# Reading a Nanobody Interface, One Substitution at a Time

The surface this binder covers is a greasy patch edged with charge, formed mostly by two helices of the target and completed by nearby loops. The target is a DUF1798 domain-containing protein, and the binder is a nanobody, a single antibody domain that makes contact mainly through three loops, CDR1, CDR2 and CDR3. Both the structures and the outcomes below are computed, with each variant judged at its modelled binding interface; nothing here has been measured, and whether any design really binds is unknown.

Target sequence: MLSKENLDLKTYNEKLLRLNEEAESYYINQVRKEGYEPDFFGVVKPFADRVKETSENWKPLAEAFVLKTKPKHLYPIQITHTFDNLEVVAIKSFYPKTGLKKQIETFKSVAFVLNQLNQLLDEEQDTTHH

Starting binder sequence: DVQLVESGGGVVQPGGSLRLSCVASGYDTSFYFVGWYRQAPGKEREKVAHIVLGVLTYYADSAKGRFTISRDESKNTVYLQMNSLRPEDTAAYYCRAYSYSTDADYWGQGTLVTVSS

Predicted complex (target, then binder):
């Protein structure tokens, strides 16, 4: 059984994964189309608000988890970098000038860390049940 | 109180240039979103350009290639540089800003631009 903090972390982590996927899908399928017009107040700001709220709750729990469990391939600096990259996802994904290659790399970098964290949380659950 | 004051409007000949300024006063001047809008006589207000986080820009088709939105280093002033002006650019120009600090949306009173020979 995960602790309360680790259960909350898993919930926020999965929500950020979904938000990152939403941003990538929208970037590829809508933002890069000819004639696209960003709708700041109707689309961008509401999405950015959801990411900001979720990531601010996520970050301290993710940092605490990594500091406590000291996994071999996930370091506190990667949590900080992912937090910073989520701002890029939340806003820059809606503006085509960002550059396709760099933006796709950002989506992948965020997803990589979040998926690693989910795997580590699953391993921690297995350990604590026994 | 937050106030937005536009300036830089005037009368110019076709092909001329004007630089509009939008100055915020009365609070923390960190702008999350600033947009320029215009309203010609008998028409609805339309977006011309906006800037987000001081760097992410958008231009309406009517403005692309002729207008440039930017923010000064002090972060309390946003500019609209208008080049190659045409008679159809004649309008009242309004600044709109959203402040993250106040979570509030503000409009200026407008500045008049007239393009005629």
């Amino acid at each position: 059984m995960l602790s309360k903090e680790n259960l909350d972390l898993k919930t926020y982590n999965e929500k950020l994964l979904r938000l990152n996927e939403e941003a990538e899908s929208y970037y590829i399928n809508q933002v890069r189309k000819e004639g696209y017009e960003p709708d700041f107040f109707g689309v961008v700001k509401p999405f950015a608000d959801r990411v900001k709220e979720t990531s601010e709750n996520w970050k301290p729990l993710a940092e605490a988890f990594v500091l406590k469990t000291k996994p071999k391939h996930l370091y506190p600096i990667q949590i900080t970098h992912t937090f910073d990259n989520l701002e890029v996802v939340a806003i820059k994904s809606f503006y085509p000038k960002t550059g396709l290659k760099k933006q796709i790399e950002t989506f992948k970098s965020v997803a990589f860390v979040l998926n690693q964290l989910n795997q580590l949380l699953d391993e921690e659950q297995d350990t604590t049940h026994h | 109180d937050v106030q937005l004051v536009e300036s830089g409007g005037g009368v110019v000949q076709p092909g001329g240039s004007l630089r509009l300024s939008c100055v915020a006063s009365g609070y923390d001047t960190s702008f999350y979103f600033v947009g320029w809008y215009r309203q010609a006589p008998g028409k609805e207000r339309e977006k011309v350009a906006h800037i987000v986080l001081g760097v992410l820009t958008y231009y309406a088709d009517s403005a692309k290639g002729r207008f440039t939105i930017s923010r000064d280093e002090s972060k309390n002033t946003v500019y609209l540089q208008m080049n190659s002006l045409r008679p159809e650019d004649t309008a009242a120009y309004y600044c709109r800003a959203y402040s993250y600090s106040t979570d509030a949306d503000y409009w200026g009173q407008g500045t008049l631009v007239t393009v005629s020979s």

Residues are numbered sequentially along each chain, not by an antibody scheme. On the target, F40, F41 and I91 supply most of the grease. K45, D49, K52, E87 and K92 bring charge, while E37, P38 and Y95 lie in loops. In the starting binder, Y32 and F33 of CDR1 cover the phenylalanines, with Y32 also reaching I91. CDR2 runs towards the loops, and CDR3 lies over F41, K45 and K52. This starting design is the first baseline; each variant changes one or two residues of the current baseline.

## 1. Y58M and Y98D

One would expect the variant carrying Y58M in CDR2 and Y98D in CDR3, compared with the baseline, to bind the target far more weakly. In the baseline, binder Y58 rests against E37 and P38 of the target, and Y98 lies against F41 and K45. The model places neither replacement reliably, so the new contacts are unknown. A likely contributor is D98, which swaps an aromatic ring beside F41 for a small charged group, but the pair cannot be separated. The baseline stays as it was.

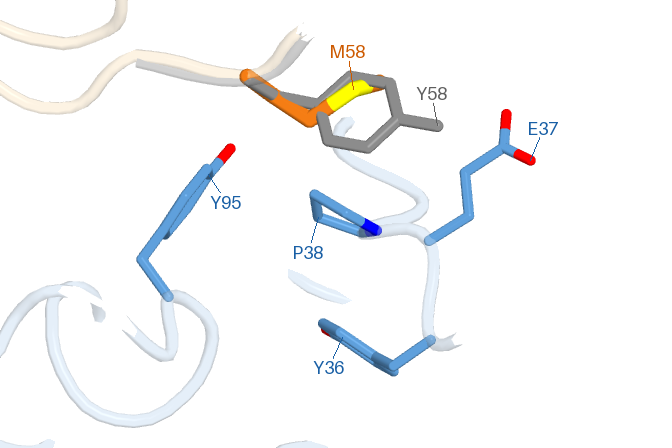
Close-up of Y58M, laid onto the earlier design's pose, with the old side chain in gray, the new one in orange and target residues Y36, E37, P38 and Y95 in blue. These views use one predicted model apiece and draw its polar contacts as dashes; some don't hold up in repeat predictions, and the text doesn't count them.

## 2. Y58F

When you put Y58F into CDR2 of the binder, predicted affinity for the target holds at about the same level. This substitution removes only the hydroxyl group and keeps the ring. F58 still sits against target residues E37 and P38, just as Y58 did, which suggests that the hydroxyl contributes little here. With no clear gain, the baseline keeps its tyrosine.

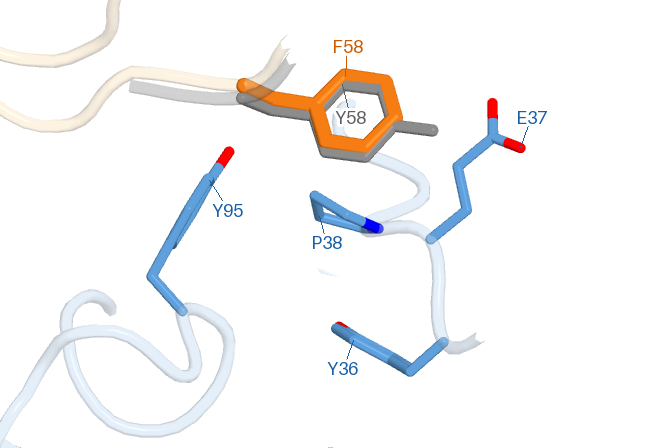
Close-up of Y58F beside target residues Y36, E37, P38 and Y95.

## 3. F33M and H50Y

Predicted affinity after F33M in CDR1 and H50Y in CDR2 stands below that of the baseline. F33 covers target residues F40 and F41, and H50 both touches Y95 and hydrogen-bonds to it. Neither new side chain is modelled with confidence. Methionine is greasy but has no aromatic ring, which may be part of the loss; how much belongs to H50Y is unclear. Neither substitution is kept.

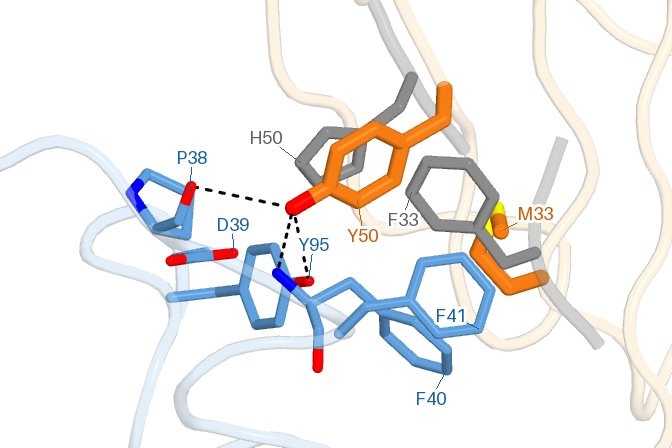
Close-up of H50Y and F33M with target residues P38, D39, F40, F41 and Y95.

## 4. R96A and Y100T

One would expect the variant with R96A and Y100T, both in CDR3, to bind the target far more weakly than the baseline does. R96 lies along F41 of the target, and Y100 along K52. Alanine and threonine are both much smaller, so lost contact area is a reasonable inference, although their positions are not predicted reliably. The baseline is unchanged.

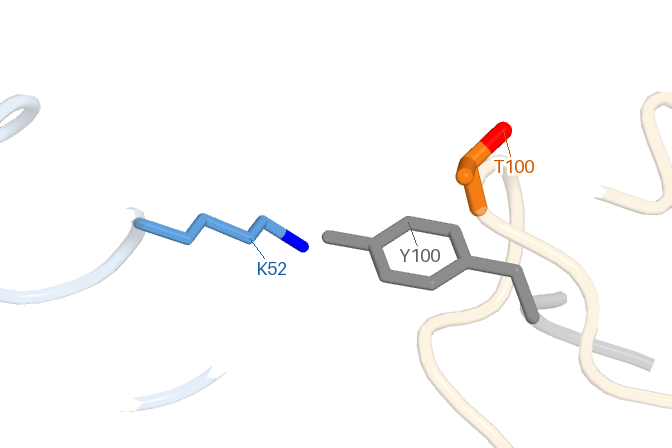
Close-up of Y100T beside target residue K52.

## 5. H50L and Y58L

When you put H50L and Y58L into CDR2, predicted affinity for the target falls steeply. H50 had hydrogen-bonded to Y95, while Y58 had covered E37 and P38. Leucine cannot form a side-chain hydrogen bond, so at position 50 that link to Y95 cannot be kept. The model offers no dependable view of either leucine, and the two effects remain tangled. The baseline carries on without them.

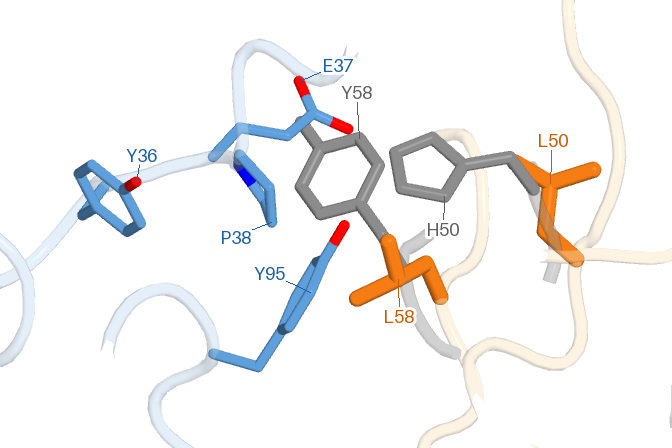
Close-up of Y58L and H50L with target residues Y36, E37, P38 and Y95.

## 6. H50M

Predicted affinity after H50M stands far below that of the baseline. This time the CDR2 substitution is alone, so the loss belongs to position 50. The histidine contacts target residue Y95 and hydrogen-bonds to it; methionine is greasy and a poor hydrogen-bonding partner. Its placement is uncertain, but losing that polar link is a plausible reason. H50 stays in the baseline.

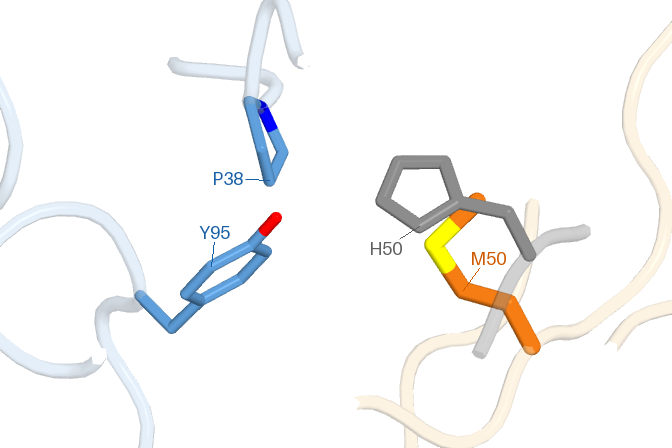
Close-up of H50M with target residues P38 and Y95.

## 7. F33L and L56I

One would expect the variant with F33L in CDR1 and L56I in CDR2, compared with the baseline, to bind the target far more weakly. F33 covers target residues F40 and F41; L56 touches I91, K92 and Y95. L56I keeps the size and greasiness but changes the branching, whereas F33L removes an aromatic ring. The ring may matter more, yet no trustworthy contacts are available to settle it. Both substitutions are dropped.

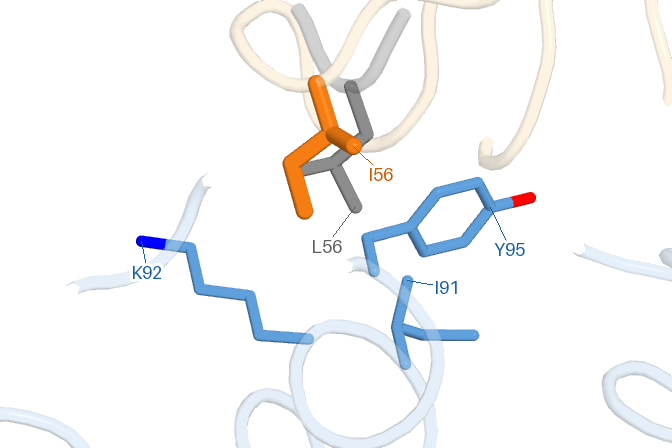
Close-up of L56I with target residues I91, K92 and Y95.

## 8. Y100R

When you put Y100R into CDR3, predicted affinity for the target rises. Y100 had rested against K52 of the target. R100 keeps that contact and adds a salt bridge with D49. The pairing of opposite charges is the likely source of the gain, and the substitution stands alone, so the credit is its own. Y100R is carried forward into a new baseline.

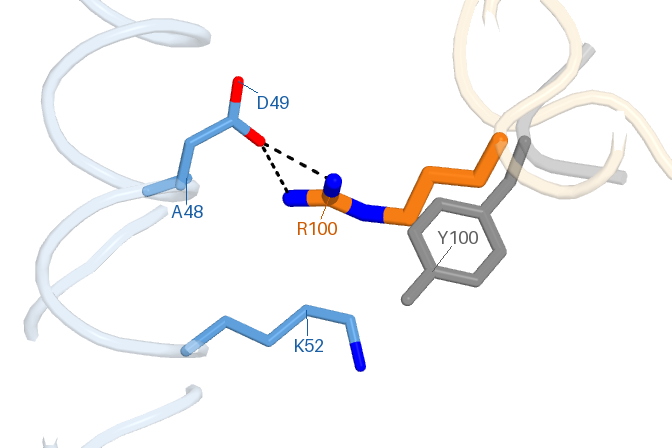
Close-up of Y100R with target residues A48, D49 and K52.

## 9. V52L and T57K

Predicted affinity after V52L and T57K, both in CDR2, stands below that of the baseline. V52 touches F40 of the target, and the larger L52 reaches F40, I91 and Y95. T57 only grazes Y95, and K57 finds no lasting partner. More contacts at position 52 therefore do not bring a better prediction, and the listed contacts do not explain why. The Y100R baseline remains.

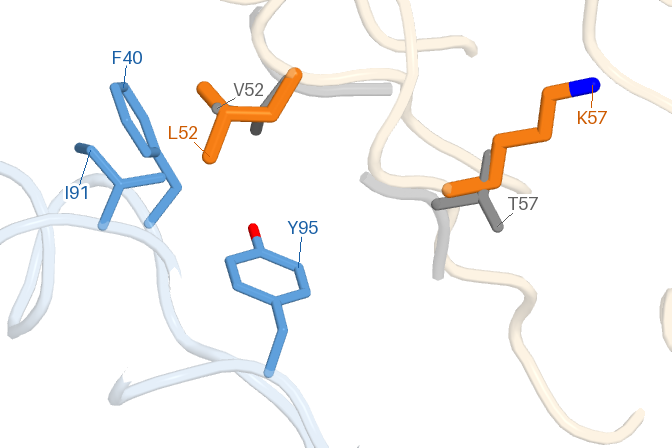
Close-up of V52L and T57K with target residues F40, I91 and Y95.

## 10. Y98F

One would expect the variant with Y98F in CDR3 to bind the target about as tightly as the baseline. In this baseline Y98 lies against F40, F41 and K45 of the target; F98 keeps F41 and K45 but loses F40. Since the ring survives and only the hydroxyl goes, the aromatic face is probably what counts here. The baseline keeps Y98.

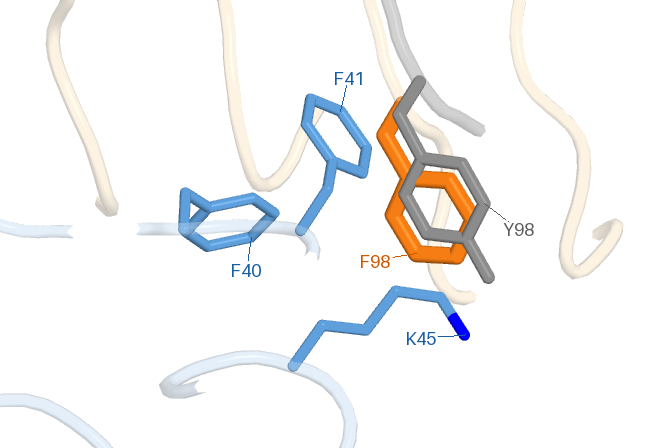
Close-up of Y98F with target residues F40, F41 and K45.

## 11. L56G and D103Y

When you put L56G in CDR2 and D103Y in CDR3, predicted affinity for the target falls. G56, with no side chain to offer, loses the contacts L56 had with K92 and Y95. D103 gives up its salt bridge with K45, and Y103 lies instead against A48, D49 and K52. The whole binder shifts: Y32 gains a hydrogen bond to E87, but V52 leaves F40 and L53 leaves I91. The new contacts seem not to repay the lost ones, though the blame cannot be divided. The baseline is retained.

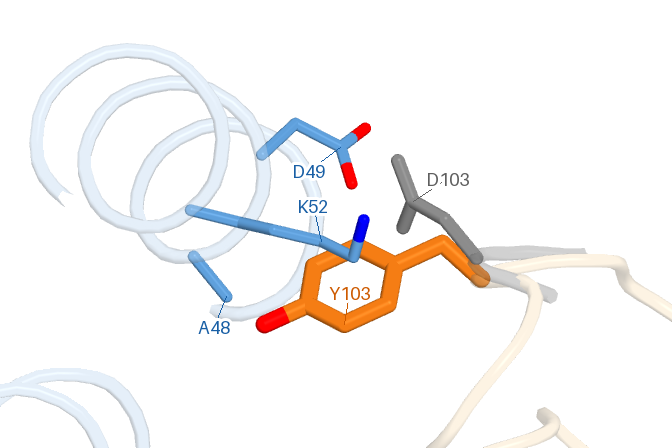
Close-up of D103Y, with the old binder laid onto the new pose, and target residues A48, D49 and K52.

## 12. F33I and Y58K

Predicted affinity after F33I in CDR1 and Y58K in CDR2 stands far below that of the baseline. F33 covers F40 and F41 of the target. Y58 now hydrogen-bonds to E37 as well as resting against E37 and P38. On paper, a lysine near the acidic E37 looks attractive, but the model does not place it confidently. I33 again lacks the aromatic ring, a possible cause that this pairing cannot prove. Neither substitution is carried forward.

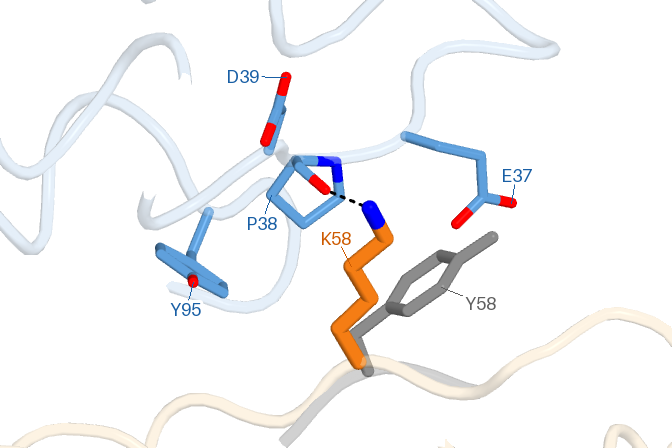
Close-up of Y58K with target residues E37, P38, D39 and Y95.

## 13. Y32L and T57P

One would expect the variant with Y32L in CDR1 and T57P in CDR2, compared with the baseline, to bind the target more tightly. L32 keeps the tyrosine's contacts with F40 and I91, and a greasy side chain suits those neighbours. P57 does little more than brush K97. Elsewhere, the side chain of binder K47 gains a hydrogen bond to the backbone of P38, and L53 reaches V88. On the debit side, L56 leaves Y95 and R100 comes close to the like-charged K45. The two substitutions share the credit, and both join the baseline.

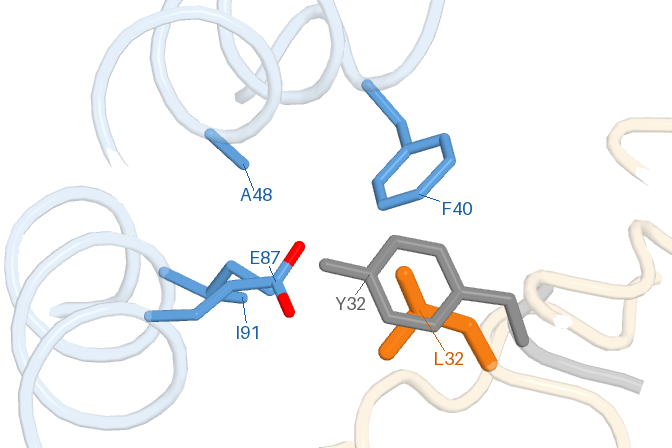
Close-up of Y32L with target residues F40, A48, E87 and I91.

## 14. V52L and R96Y

When you put V52L in CDR2 and R96Y in CDR3, predicted affinity for the target falls sharply. L52 touches P38, F40 and Y95, where V52 touched F40, I91 and Y95. Y96 still rests against F41, as R96 did. The binder shifts, however, and two polar links disappear: H50 to Y95, and K47 to the backbone of P38. Those losses may outweigh the new contacts L53 and L56 make with Y95. The baseline stands.

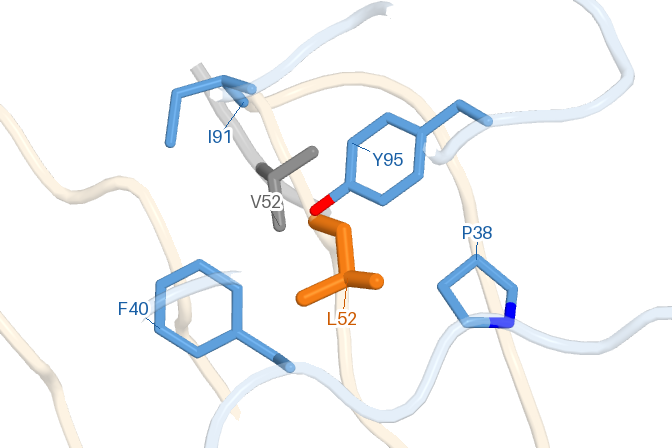
Close-up of V52L with target residues P38, F40, I91 and Y95.

## 15. P57I and Y58S

Predicted affinity after P57I and Y58S, neighbours in CDR2, stands above that of the baseline. I57 has no lasting contact with the target. S58 keeps P38 but gives up both the contact and the hydrogen bond that Y58 had with E37. L56 regains Y95, while Y98 loses F40. This modest exchange does not really explain the gain, nor can it be assigned to one substitution. Both are carried forward.

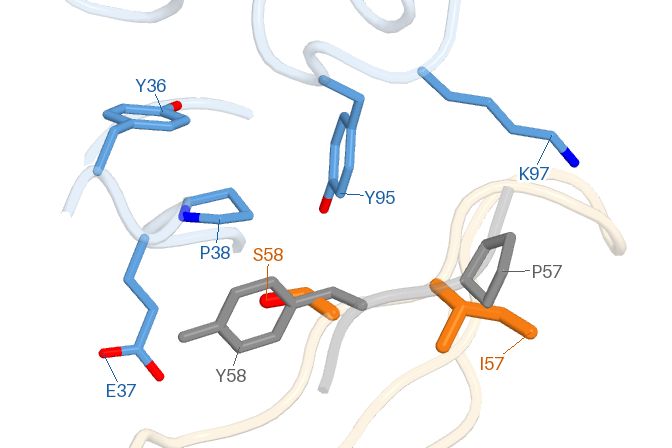
Close-up of Y58S and P57I with target residues Y36, E37, P38, Y95 and K97.

## 16. F33V and R100N

One would expect the variant with F33V in CDR1 and R100N in CDR3 to bind the target far more weakly than the baseline. V33 still touches F40 and F41, though with a smaller side chain and no ring. R100 had formed salt bridges with D49 and E87; the neutral N100 cannot, and offers only a hydrogen bond from its backbone to K52. Losing those charge pairs is a likely contributor, but F33V may share the blame. The baseline is unchanged.

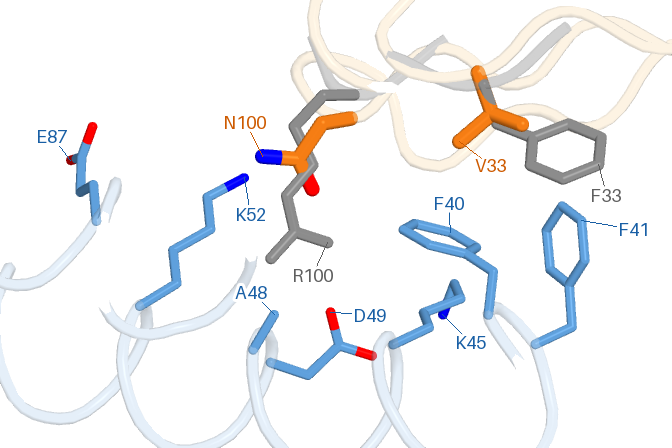
Close-up of R100N and F33V with target residues F40, F41, K45, A48, D49, K52 and E87.

## The final design

The best design overall is the baseline left by variant 15. It differs from the start by Y32L, T57I, Y58S and Y100R, and is predicted to bind far more tightly than the starting binder.

Final binder sequence: DVQLVESGGGVVQPGGSLRLSCVASGYDTSFLFVGWYRQAPGKEREKVAHIVLGVLISYADSAKGRFTISRDESKNTVYLQMNSLRPEDTAAYYCRAYSRSTDADYWGQGTLVTVSS

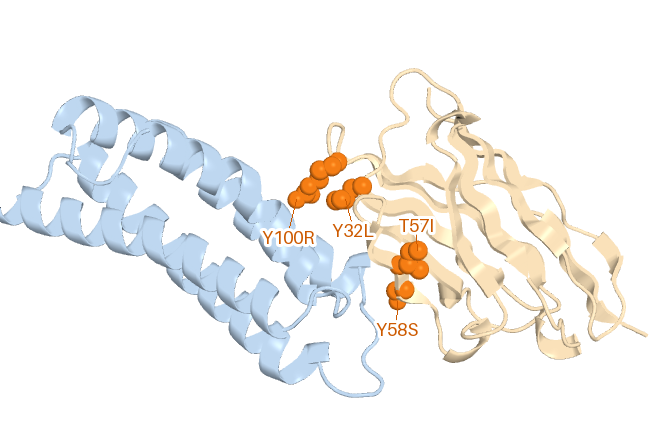
The whole final complex, with the target in pale blue, the binder in pale orange and the side chains that differ from the start as orange spheres.

## What this target wants from a binder

The predictions favor a greasy, partly aromatic centre surrounded by well-placed polar and charged groups. At position 33, keep phenylalanine over F40 and F41: methionine, leucine, isoleucine and valine all appear in weaker variants, though always with a partner substitution. At 32, leucine suits F40 and I91. At 98, an aromatic ring is favored, with tyrosine and phenylalanine about equal.

Position 50 wants histidine for its hydrogen bond to Y95; methionine alone is costly. Position 100 wants arginine to pair with D49 and E87, the clearest single gain. D103 answers K45, and K47 answers E37 and P38, although D103 was replaced only alongside L56G, and K47 never was.

Some positions leave more doubt. Position 58 tolerates phenylalanine and, beside I57, serine, so its hydrogen bond to E37 looks dispensable. Keeping V52, L56 and R96 is the safer choice, since every variant that changed them was predicted weaker, but always in company. Above all, avoid trading a specific polar link for plain grease, and avoid counting contacts as if more were always better: L52 touched more of the target in variant 9, and the prediction still fell.